# Redesigning a Minibinder Against a SnoaL-like Domain

The target is a SnoaL-like domain-containing protein.

Target sequence: MKRQKQLNGSAAEVESAFYDALNRADLDALMALWADDEEIVCIHPGGARLIGHAAIRASWADLFERGGGGLHVRPSQLHETHNLMSSVHTVIEGVSASEGAPAHLLATNVYIKTPRGWRIVLHHVSIAQGGVPLDPGAQILH

Starting binder, the first parent: NREERRLAATIERIKRTVRRLMRDHLARGGSPEDSFYQRALRHLEAAEALERELQRLIAAGADLSEVARRIDANDAQVRIHAFWYDWNNR

This is the structural model for those sequences.
């Protein structure tokens, strides 16, 4: 049975599909979630701003080839700001190998509503700075 | 015992990795005042503190589960830090 169609639902459904495709190293599924707009942006941790489908696709293809697809990413602690046509999510990305303690990264994902459903326009991941706790409970209290 | 050896090896891997990142940063013209270098230094200091705590708990015959969790968490952060540093400087 094919996966349920997730491109027309909500920003939350697109985000779930994004991390699911990332965790399967499914490049085509991952890229299908991006808006049909050459001003889309992806920023990997500590990296340059990648603009447009070709640059974004090439970067994910390279990451999947270099074993980045062997890491499992689980988003948590969603904070959401939205209106009818757009949604801004911030999440903590828990990143782990198949076993072991997770590492944590901070992500900002921005979605827009298009005629074909919700789509990603920005994925920005950063490495936590010194004042940001890596423990979910401590982050709430900062 | 096996867990003690694993944890000691993990600490040595953390220290080796962080020292490499700090060295590579300086070799590329970076400053020790940069946030990247200071983060690496904090990981090294944490590994050294965990090493001291590990040795104390071993000598006392005490439970190692909490210190093991903290060692493994530090190792995970260092590996992600190293992965993205190497990616960005390829």
């Amino acid at each position: 049975m094919k996966r349920q169609k997730q491109l027309n639902g909500s920003a939350a459904e697109v985000e779930s599909a994004f991390y699911d495709a990332l965790n399967r190293a499914d490049l085509d599924a991952l890229m299908a979630l991006w808006a049909d707009d050459e001003e889309i942006v992806c920023i990997h941790p500590g990296g340059a701003r990648l603009i447009g489908h070709a640059a974004i696709r090439a970067s994910w293809a390279d990451l999947f080839e270099r074993g980045g697809g062997g890491l499992h990413v689980r988003p948590s602690q969603l904070h959401e700001t939205h209106n009818l046509m757009s949604s801004v999510h911030t999440v903590i990305e828990g990143v782990s190998a198949s076993e072991g303690a997770p590492a944590h990264l901070l992500a900002t994902n921005v979605y827009i509503k298009t005629p074909r459903g919700w789509r990603i326009v920005l994925h920005h991941v950063s490495i936590a700075q010194g004042g940001v706790p890596l423990d979910p409970g401590a982050q709430i209290l900062h | 015992n096996r867990e003690e050896r694993r944890l000691a090896a993990t600490i040595e891997r953390i220290k080796r990795t962080v020292r490499r990142l700090m060295r590579d940063h300086l070799a590329r013209g970076g400053s020790p005042e940069d946030s990247f270098y200071q983060r690496a230094l904090r990981h090294l200091e944490a590994a050294e503190a965990l090493e001291r705590e590990l040795q104390r708990l071993i000598a006392a015959g005490a439970d190692l589960s909490e210190v093991a969790r903290r060692i493994d968490a530090n190792d995970a952060q260092v590996r992600i830090h190293a992965f993205w540093y190497d990616w960005n400087n390829r």

Both the structures and the binding effects described here were computed, the effects by scoring modelled interfaces, and nothing was measured.

## Step 1: Q77E and I80K

Both substitutions fell on the binder's helix 3. In the parent, Q77 rested against the target's A103 and hydrogen-bonded to the backbone of H104, while I80 sat against V95, A103 and L105. The pair exchanged a neutral polar side chain for an acidic one and a nonpolar side chain for a basic one.

Computed binding fell sharply, and the parent was kept. The model gave no trustworthy placement for either new side chain, so their contacts cannot be read. Burying charge near V95 and L105 probably hurt, but the two substitutions were never separated.

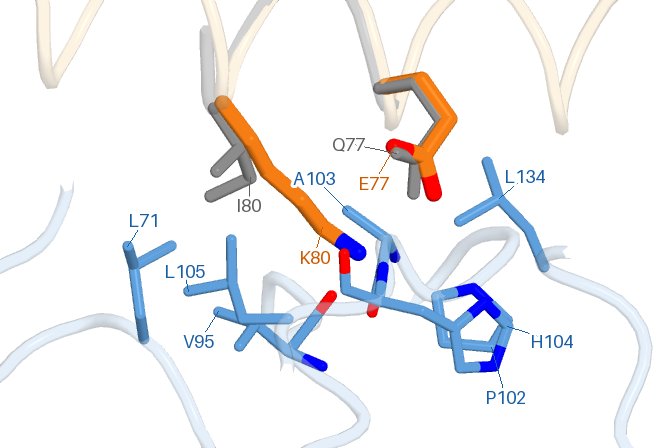
Q77E and I80K laid onto the earlier design's pose, with the old side chains gray, the new ones orange and target residues including V95, A103, H104 and L105 blue. These views use one predicted model apiece and draw its polar contacts as dashes; the description keeps to bonds found in a majority of the models.

## Step 2: R70Y

R70, also on helix 3, had no lasting contact with the target. The substitution replaced its long, charged side chain with an aromatic ring.

Predicted binding was about level with the parent, which stayed in place. Y70 did find neighbors, L134 and I140 on the target, and Q77 gained contact with H104. However, the pose shifted and I80 lost V95. That loss may have offset the new contacts.

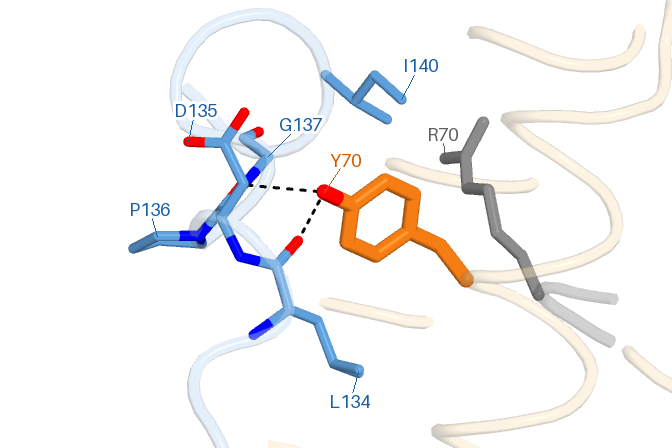
R70Y beside target residues L134 and I140.

## Step 3: A76Y and I80Y

This step returned to helix 3 with two tyrosines. The parent's A76 was a small side chain against the target's A103, and I80 again covered V95, A103 and L105.

The modelled interface deteriorated badly, and the parent was retained. Neither tyrosine could be placed with confidence. Two bulky rings may simply have been too large for the space around A103, though the result cannot be assigned to either one alone.

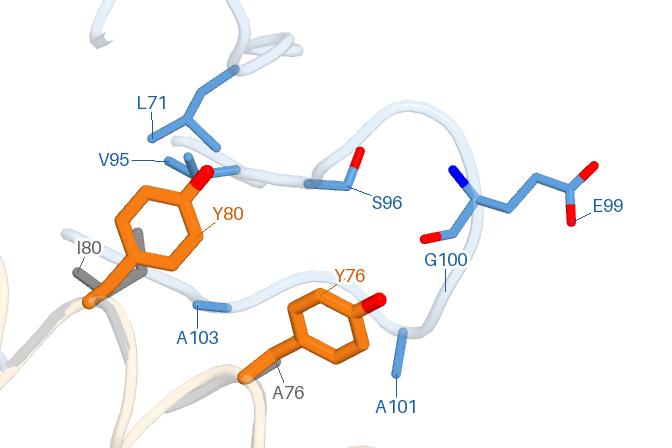
A76Y and I80Y laid onto the earlier design's pose, near target residues V95, A101 and A103.

## Step 4: A49E

A49 lies on the binder's helix 2 and had no steady contact with the target. The substitution put a longer, negatively charged side chain there.

The computed effect was negligible, so the parent did not change. E49 made no steady contact either, which fits a position away from the interface. The pose did move, bringing the binder's F36 against G46 and I127.

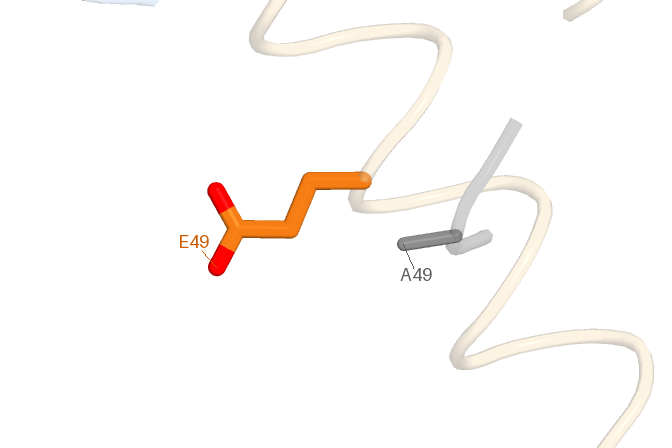
A49E, with no target residue close enough to be drawn.

## Step 5: W87M

W87, near the end of helix 3, lay across the target's S59, D62, L63 and R66. Methionine is also largely nonpolar, but it is slimmer and has no ring.

The variant was predicted to bind about as well as the parent, and was not carried forward. M87 still touched D62, L63 and R66, but not S59. Elsewhere, the binder's R39 met Q129 and R42 hydrogen-bonded to it. Methionine's length and nonpolar character probably preserved much of the original contact.

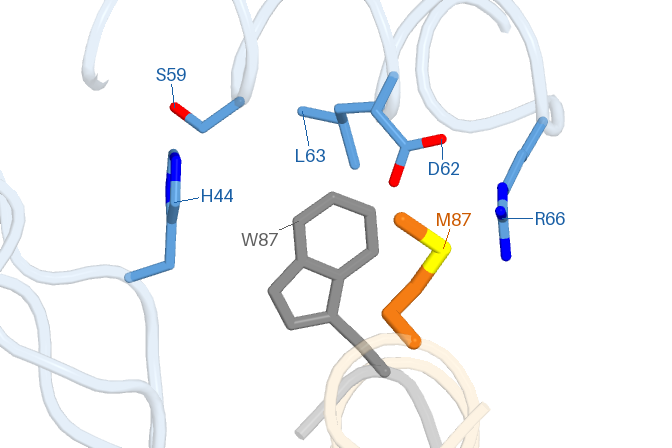
W87M among target residues S59, D62, L63 and R66.

## Step 6: R42L

On helix 2, R42 only grazed the target's G130. Leucine removed the positive charge and shortened the side chain.

Computed binding hardly moved, and the parent remained. L42 settled against Q129. One light contact had replaced another, which may be why so little changed.

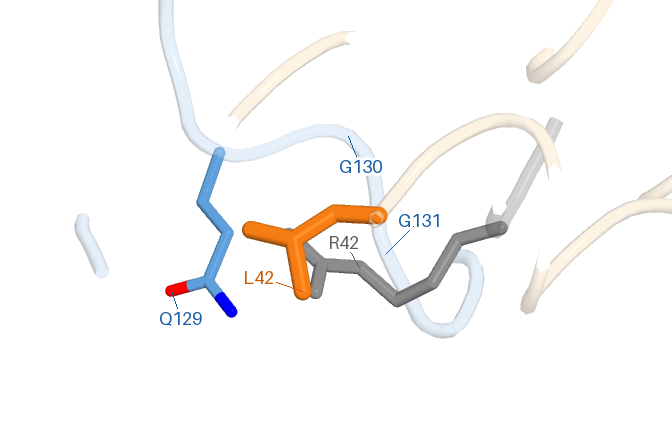
R42L near target residues Q129 and G130.

## Step 7: F83Q

F83 on helix 3 pressed its ring against the target's L63. Glutamine is polar and has no ring.

There was no clear difference in predicted binding, so the parent carried on. Q83 lost steady contact with the target, and W87 lost S59 as the pose shifted. In exchange, R42 touched Q129 and Q77 touched H104. Those gains may have compensated, since the phenylalanine had only one contact to lose.

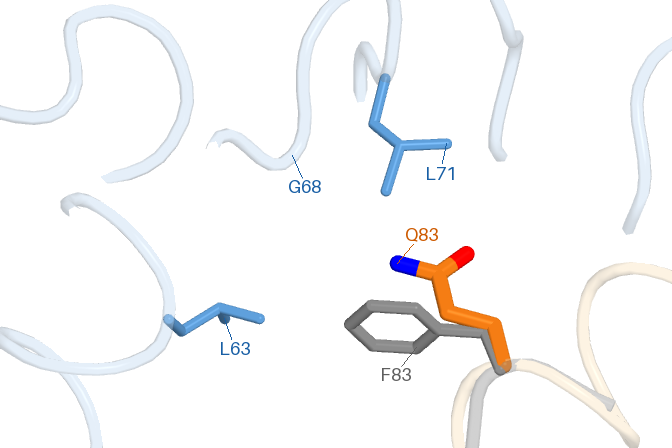
F83Q near target residues L63, G68 and L71.

## Step 8: R39V

R39 sits on helix 2, where it made only slight contact with the target's I127. Valine is smaller, uncharged and nonpolar.

The modelled interface improved, and R39V became part of the new parent. V39 nestled against A128, a small nonpolar partner that suits valine better than a charged side chain would. The pose shifted too, and W87 gave up its contact with D62, so the new contact may not be the whole explanation.

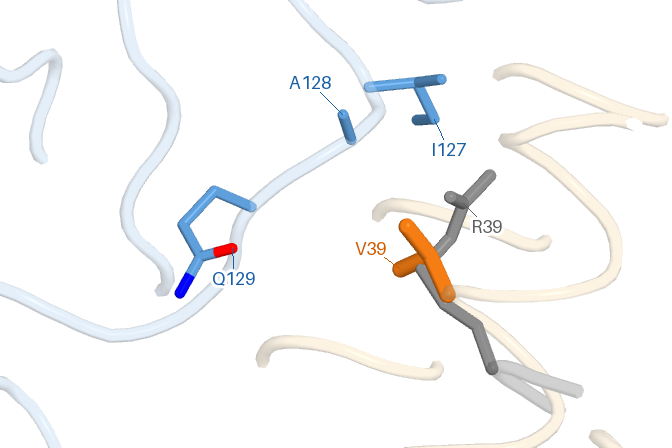
R39V beside target residues I127, A128 and Q129.

## Step 9: L50Y and W84F

L50, on helix 2, had no steady contact with the target. W84, on helix 3, covered H44, P45 and L63. The first substitution added a polar hydroxyl and a ring, while the second kept an aromatic side chain but made it smaller.

Computed binding went up again, and both substitutions were carried forward. Y50 made only a glancing contact with P133. F84 kept P45 and L63 but lost H44. Around them, A46 reached L134, F83 reached G67 and W87 reached R66. The smaller ring may have allowed a better overall fit, but the pair was not tested separately, so neither substitution can claim the gain.

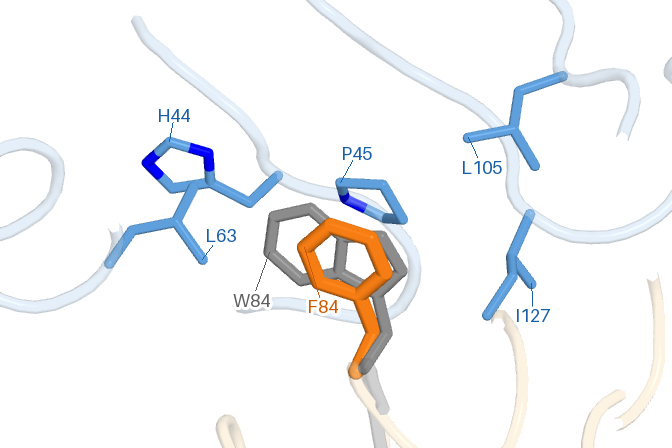
W84F near target residues H44, P45 and L63.

## Step 10: A60E

A60 is on helix 2, without steady contact with the target. Glutamate added length and negative charge.

The prediction stayed essentially flat, and the parent was unchanged. E60 found no steady partner, as might be expected of a site away from the interface. A46 lost its contact with L134 when the pose shifted.

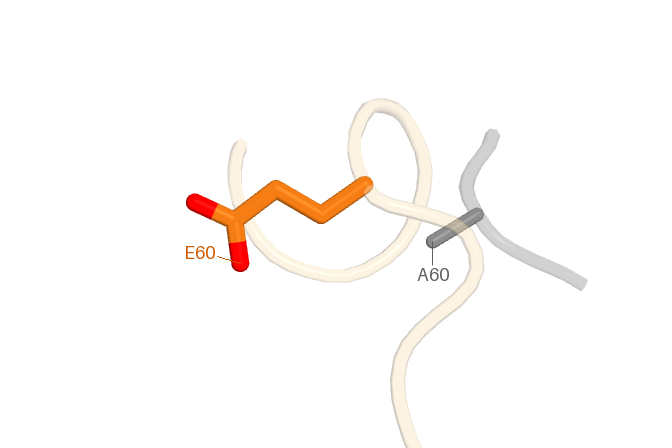
A60E, with no target residue close enough to be drawn.

## Step 11: W87N

In the current parent, W87 touched H44, S59, L63 and R66 and hydrogen-bonded to D62. Asparagine can also hydrogen-bond, but it is much smaller and has no ring.

The variant was predicted to bind far more weakly, and the parent held. N87 kept only a hydrogen bond to R66. Losing so much nonpolar surface is the likely cause, because one polar contact is a poor substitute for a broad one.

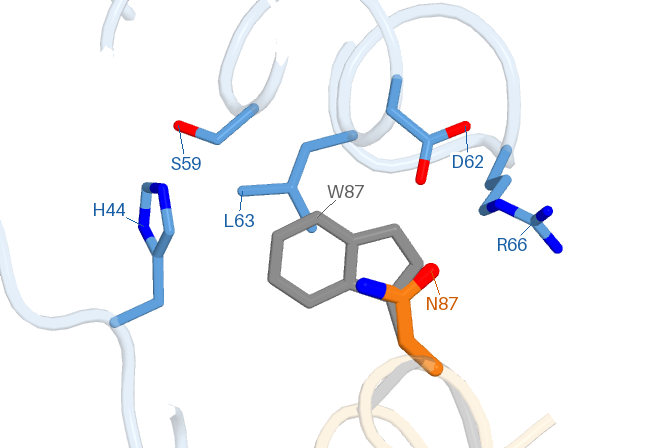
W87N among target residues H44, S59, D62, L63 and R66.

## Step 12: Q77P

Q77 still rested against A103 and hydrogen-bonded to the backbone of H104. Proline cannot make that side-chain hydrogen bond, and it fits poorly within a helix.

The modelled interface became much worse, leaving the parent in place. P77 still touched A103, but the bond to H104 was gone. The binder's I80 lost L105, F83 lost G68 and A46 lost L134, while R79 gained a hydrogen bond to the backbone of E99. Disturbance of helix 3 by proline would be consistent with these scattered losses.

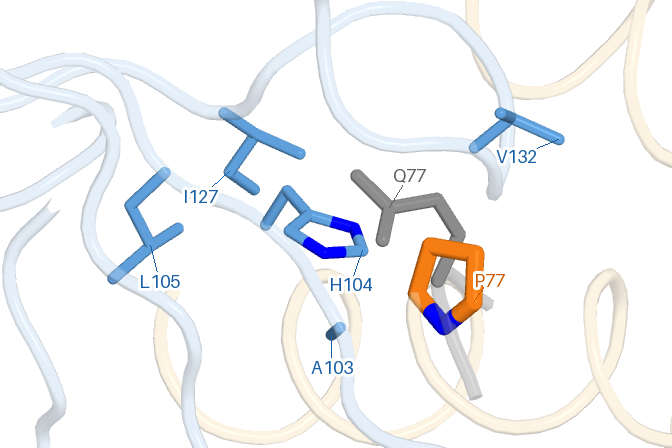
Q77P near target residues A103, H104 and L105.

## Step 13: R42E

R42 had no steady contact in this parent. Glutamate reversed its charge.

Predicted binding was nearly unchanged, and the substitution was not adopted. E42 hydrogen-bonded to the backbone of G130, while A46 lost L134. Together with the earlier leucine, this suggests that the position makes no strong demand for a particular charge.

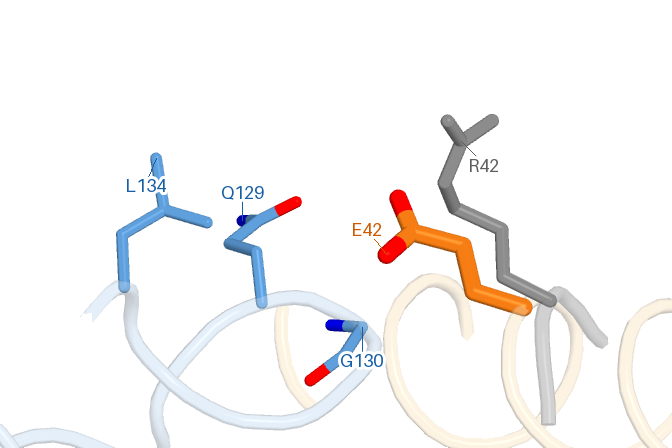
R42E near target residues Q129, G130 and L134.

## Step 14: D72G

D72, on helix 3, brushed against the target's A101. Glycine removed the whole side chain, charge included.

The variant scored much like the parent, which was kept. G72 had the same faint contact with A101, so there was probably little at this position to lose. Elsewhere, F83 lost G67 and G68, and A46 lost L134.

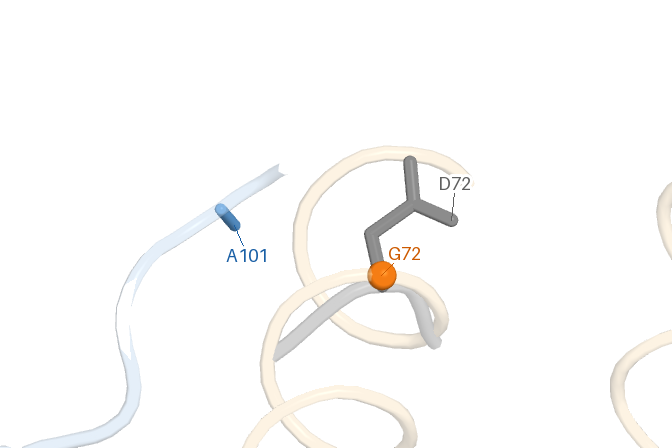
D72G beside target residue A101.

## Step 15: W87Y

W87 again started with H44, S59, L63 and R66 around it and a hydrogen bond to D62. Tyrosine kept an aromatic ring, though a smaller one, and added a hydroxyl.

Computed binding went down, though less severely than with asparagine, and the parent stayed. Y87 touched D62, L63 and R66 and hydrogen-bonded to the backbone of S59, but it lost H44 and the hydrogen bond to D62. The smaller side chain probably covered the site less fully.

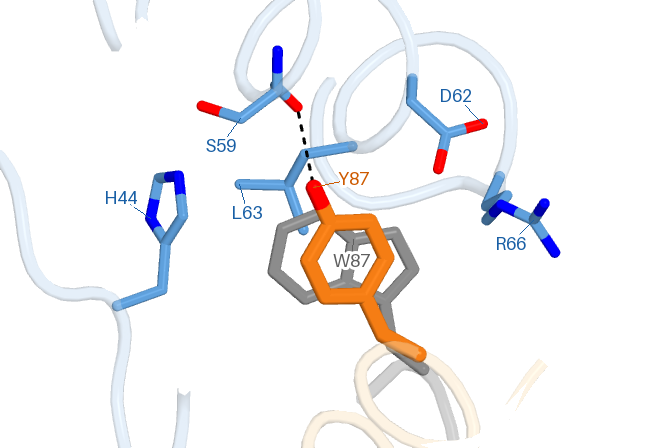
W87Y among target residues H44, S59, D62, L63 and R66.

## Step 16: F83Y

By now F83 lay against L63, G67, G68 and L71. Tyrosine differs from phenylalanine only by a hydroxyl.

The design was predicted to bind more weakly, so F83 remained. Y83 kept L63 and hydrogen-bonded to the backbone of G68, but its contacts with G67 and L71 disappeared as the pose shifted. The added polar group may have suited this largely nonpolar pocket poorly.

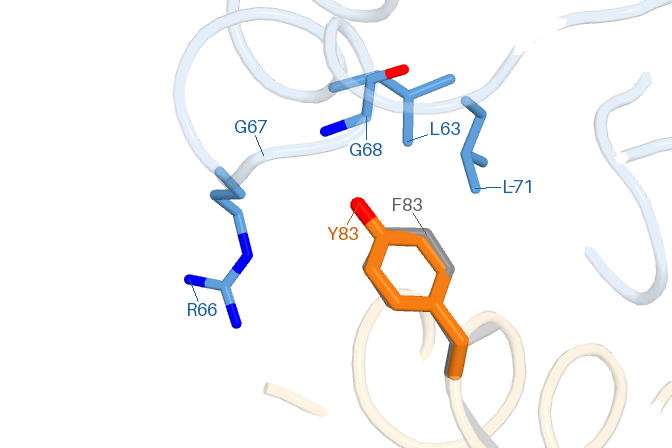
F83Y near target residues L63, G67, G68 and L71.

## Step 17: H81M

H81, on helix 3, sat against the target's I127. Methionine is nonpolar and flexible.

The modelled interface improved, and H81M joined the parent. M81 touched the same I127, where a nonpolar side chain is plausibly the better match. In the shifted pose, R42 hydrogen-bonded to Q129 and Q77 to the backbone of A128, while A46 lost L134 and F83 lost G68.

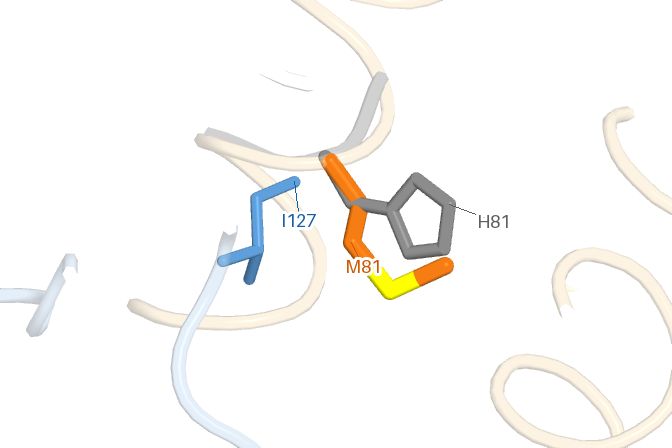
H81M beside target residue I127.

## Step 18: F84R

F84, introduced earlier on helix 3, rested against P45 and L63. Arginine replaced its ring with a long, positively charged side chain.

Computed binding dropped steeply, and F84 was kept. R84 had no reliable modelled placement. A charge facing nonpolar P45 and L63 is the likely problem.

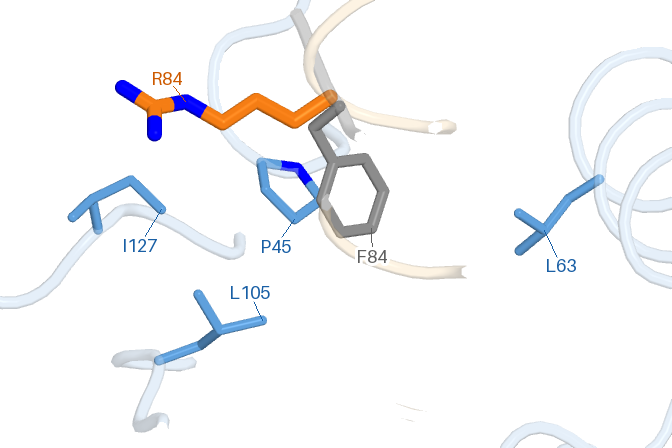
F84R near target residues P45 and L63.

## The best design

The best design overall was the parent left by the H81M step, carrying R39V, L50Y, W84F and H81M. It was predicted to bind far more tightly than the starting design.

Final binder: NREERRLAATIERIKRTVRRLMRDHLARGGSPEDSFYQVALRHLEAAEAYERELQRLIAAGADLSEVARRIDANDAQVRIMAFFYDWNNR

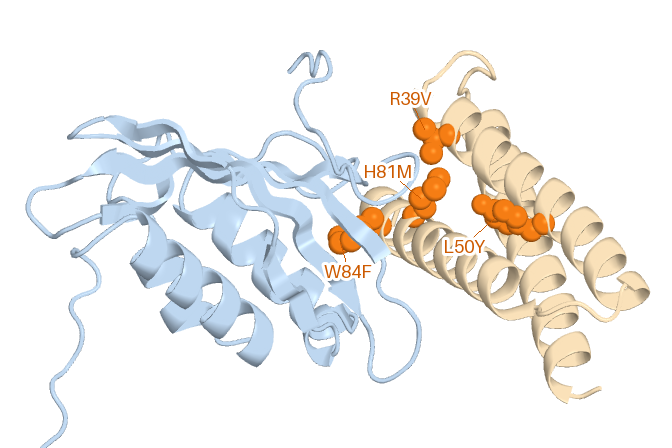
The whole final complex, with the target pale blue, the binder pale orange and the side chains that differ from the start shown as orange spheres.

## What this target wants from a binder

The predictions favor a binder whose helix 3 carries most of the interface. Position 87 favors a large, mostly nonpolar side chain: tryptophan did best in the later parent, tyrosine was weaker and asparagine much weaker. Methionine was tolerated, but only in the starting design. Position 84 favors an aromatic ring against P45 and L63, and arginine should be avoided there. Phenylalanine's advantage over tryptophan is unproven, because it arrived with L50Y.

Position 81 favors nonpolar methionine against I127. Phenylalanine suits position 83, although glutamine cost little in the starting design. At position 77, glutamine's hydrogen bond to H104 looks useful and proline is best avoided. Small A76 and nonpolar I80 appear worth keeping, but the evidence comes only from paired substitutions.

On helix 2, valine at position 39 suits A128, while position 42 is permissive. N88, which hydrogen-bonds to the backbone of P45 and G46, and R90, which forms a salt bridge with D62 despite nearby R66, were never varied, so their importance remains open.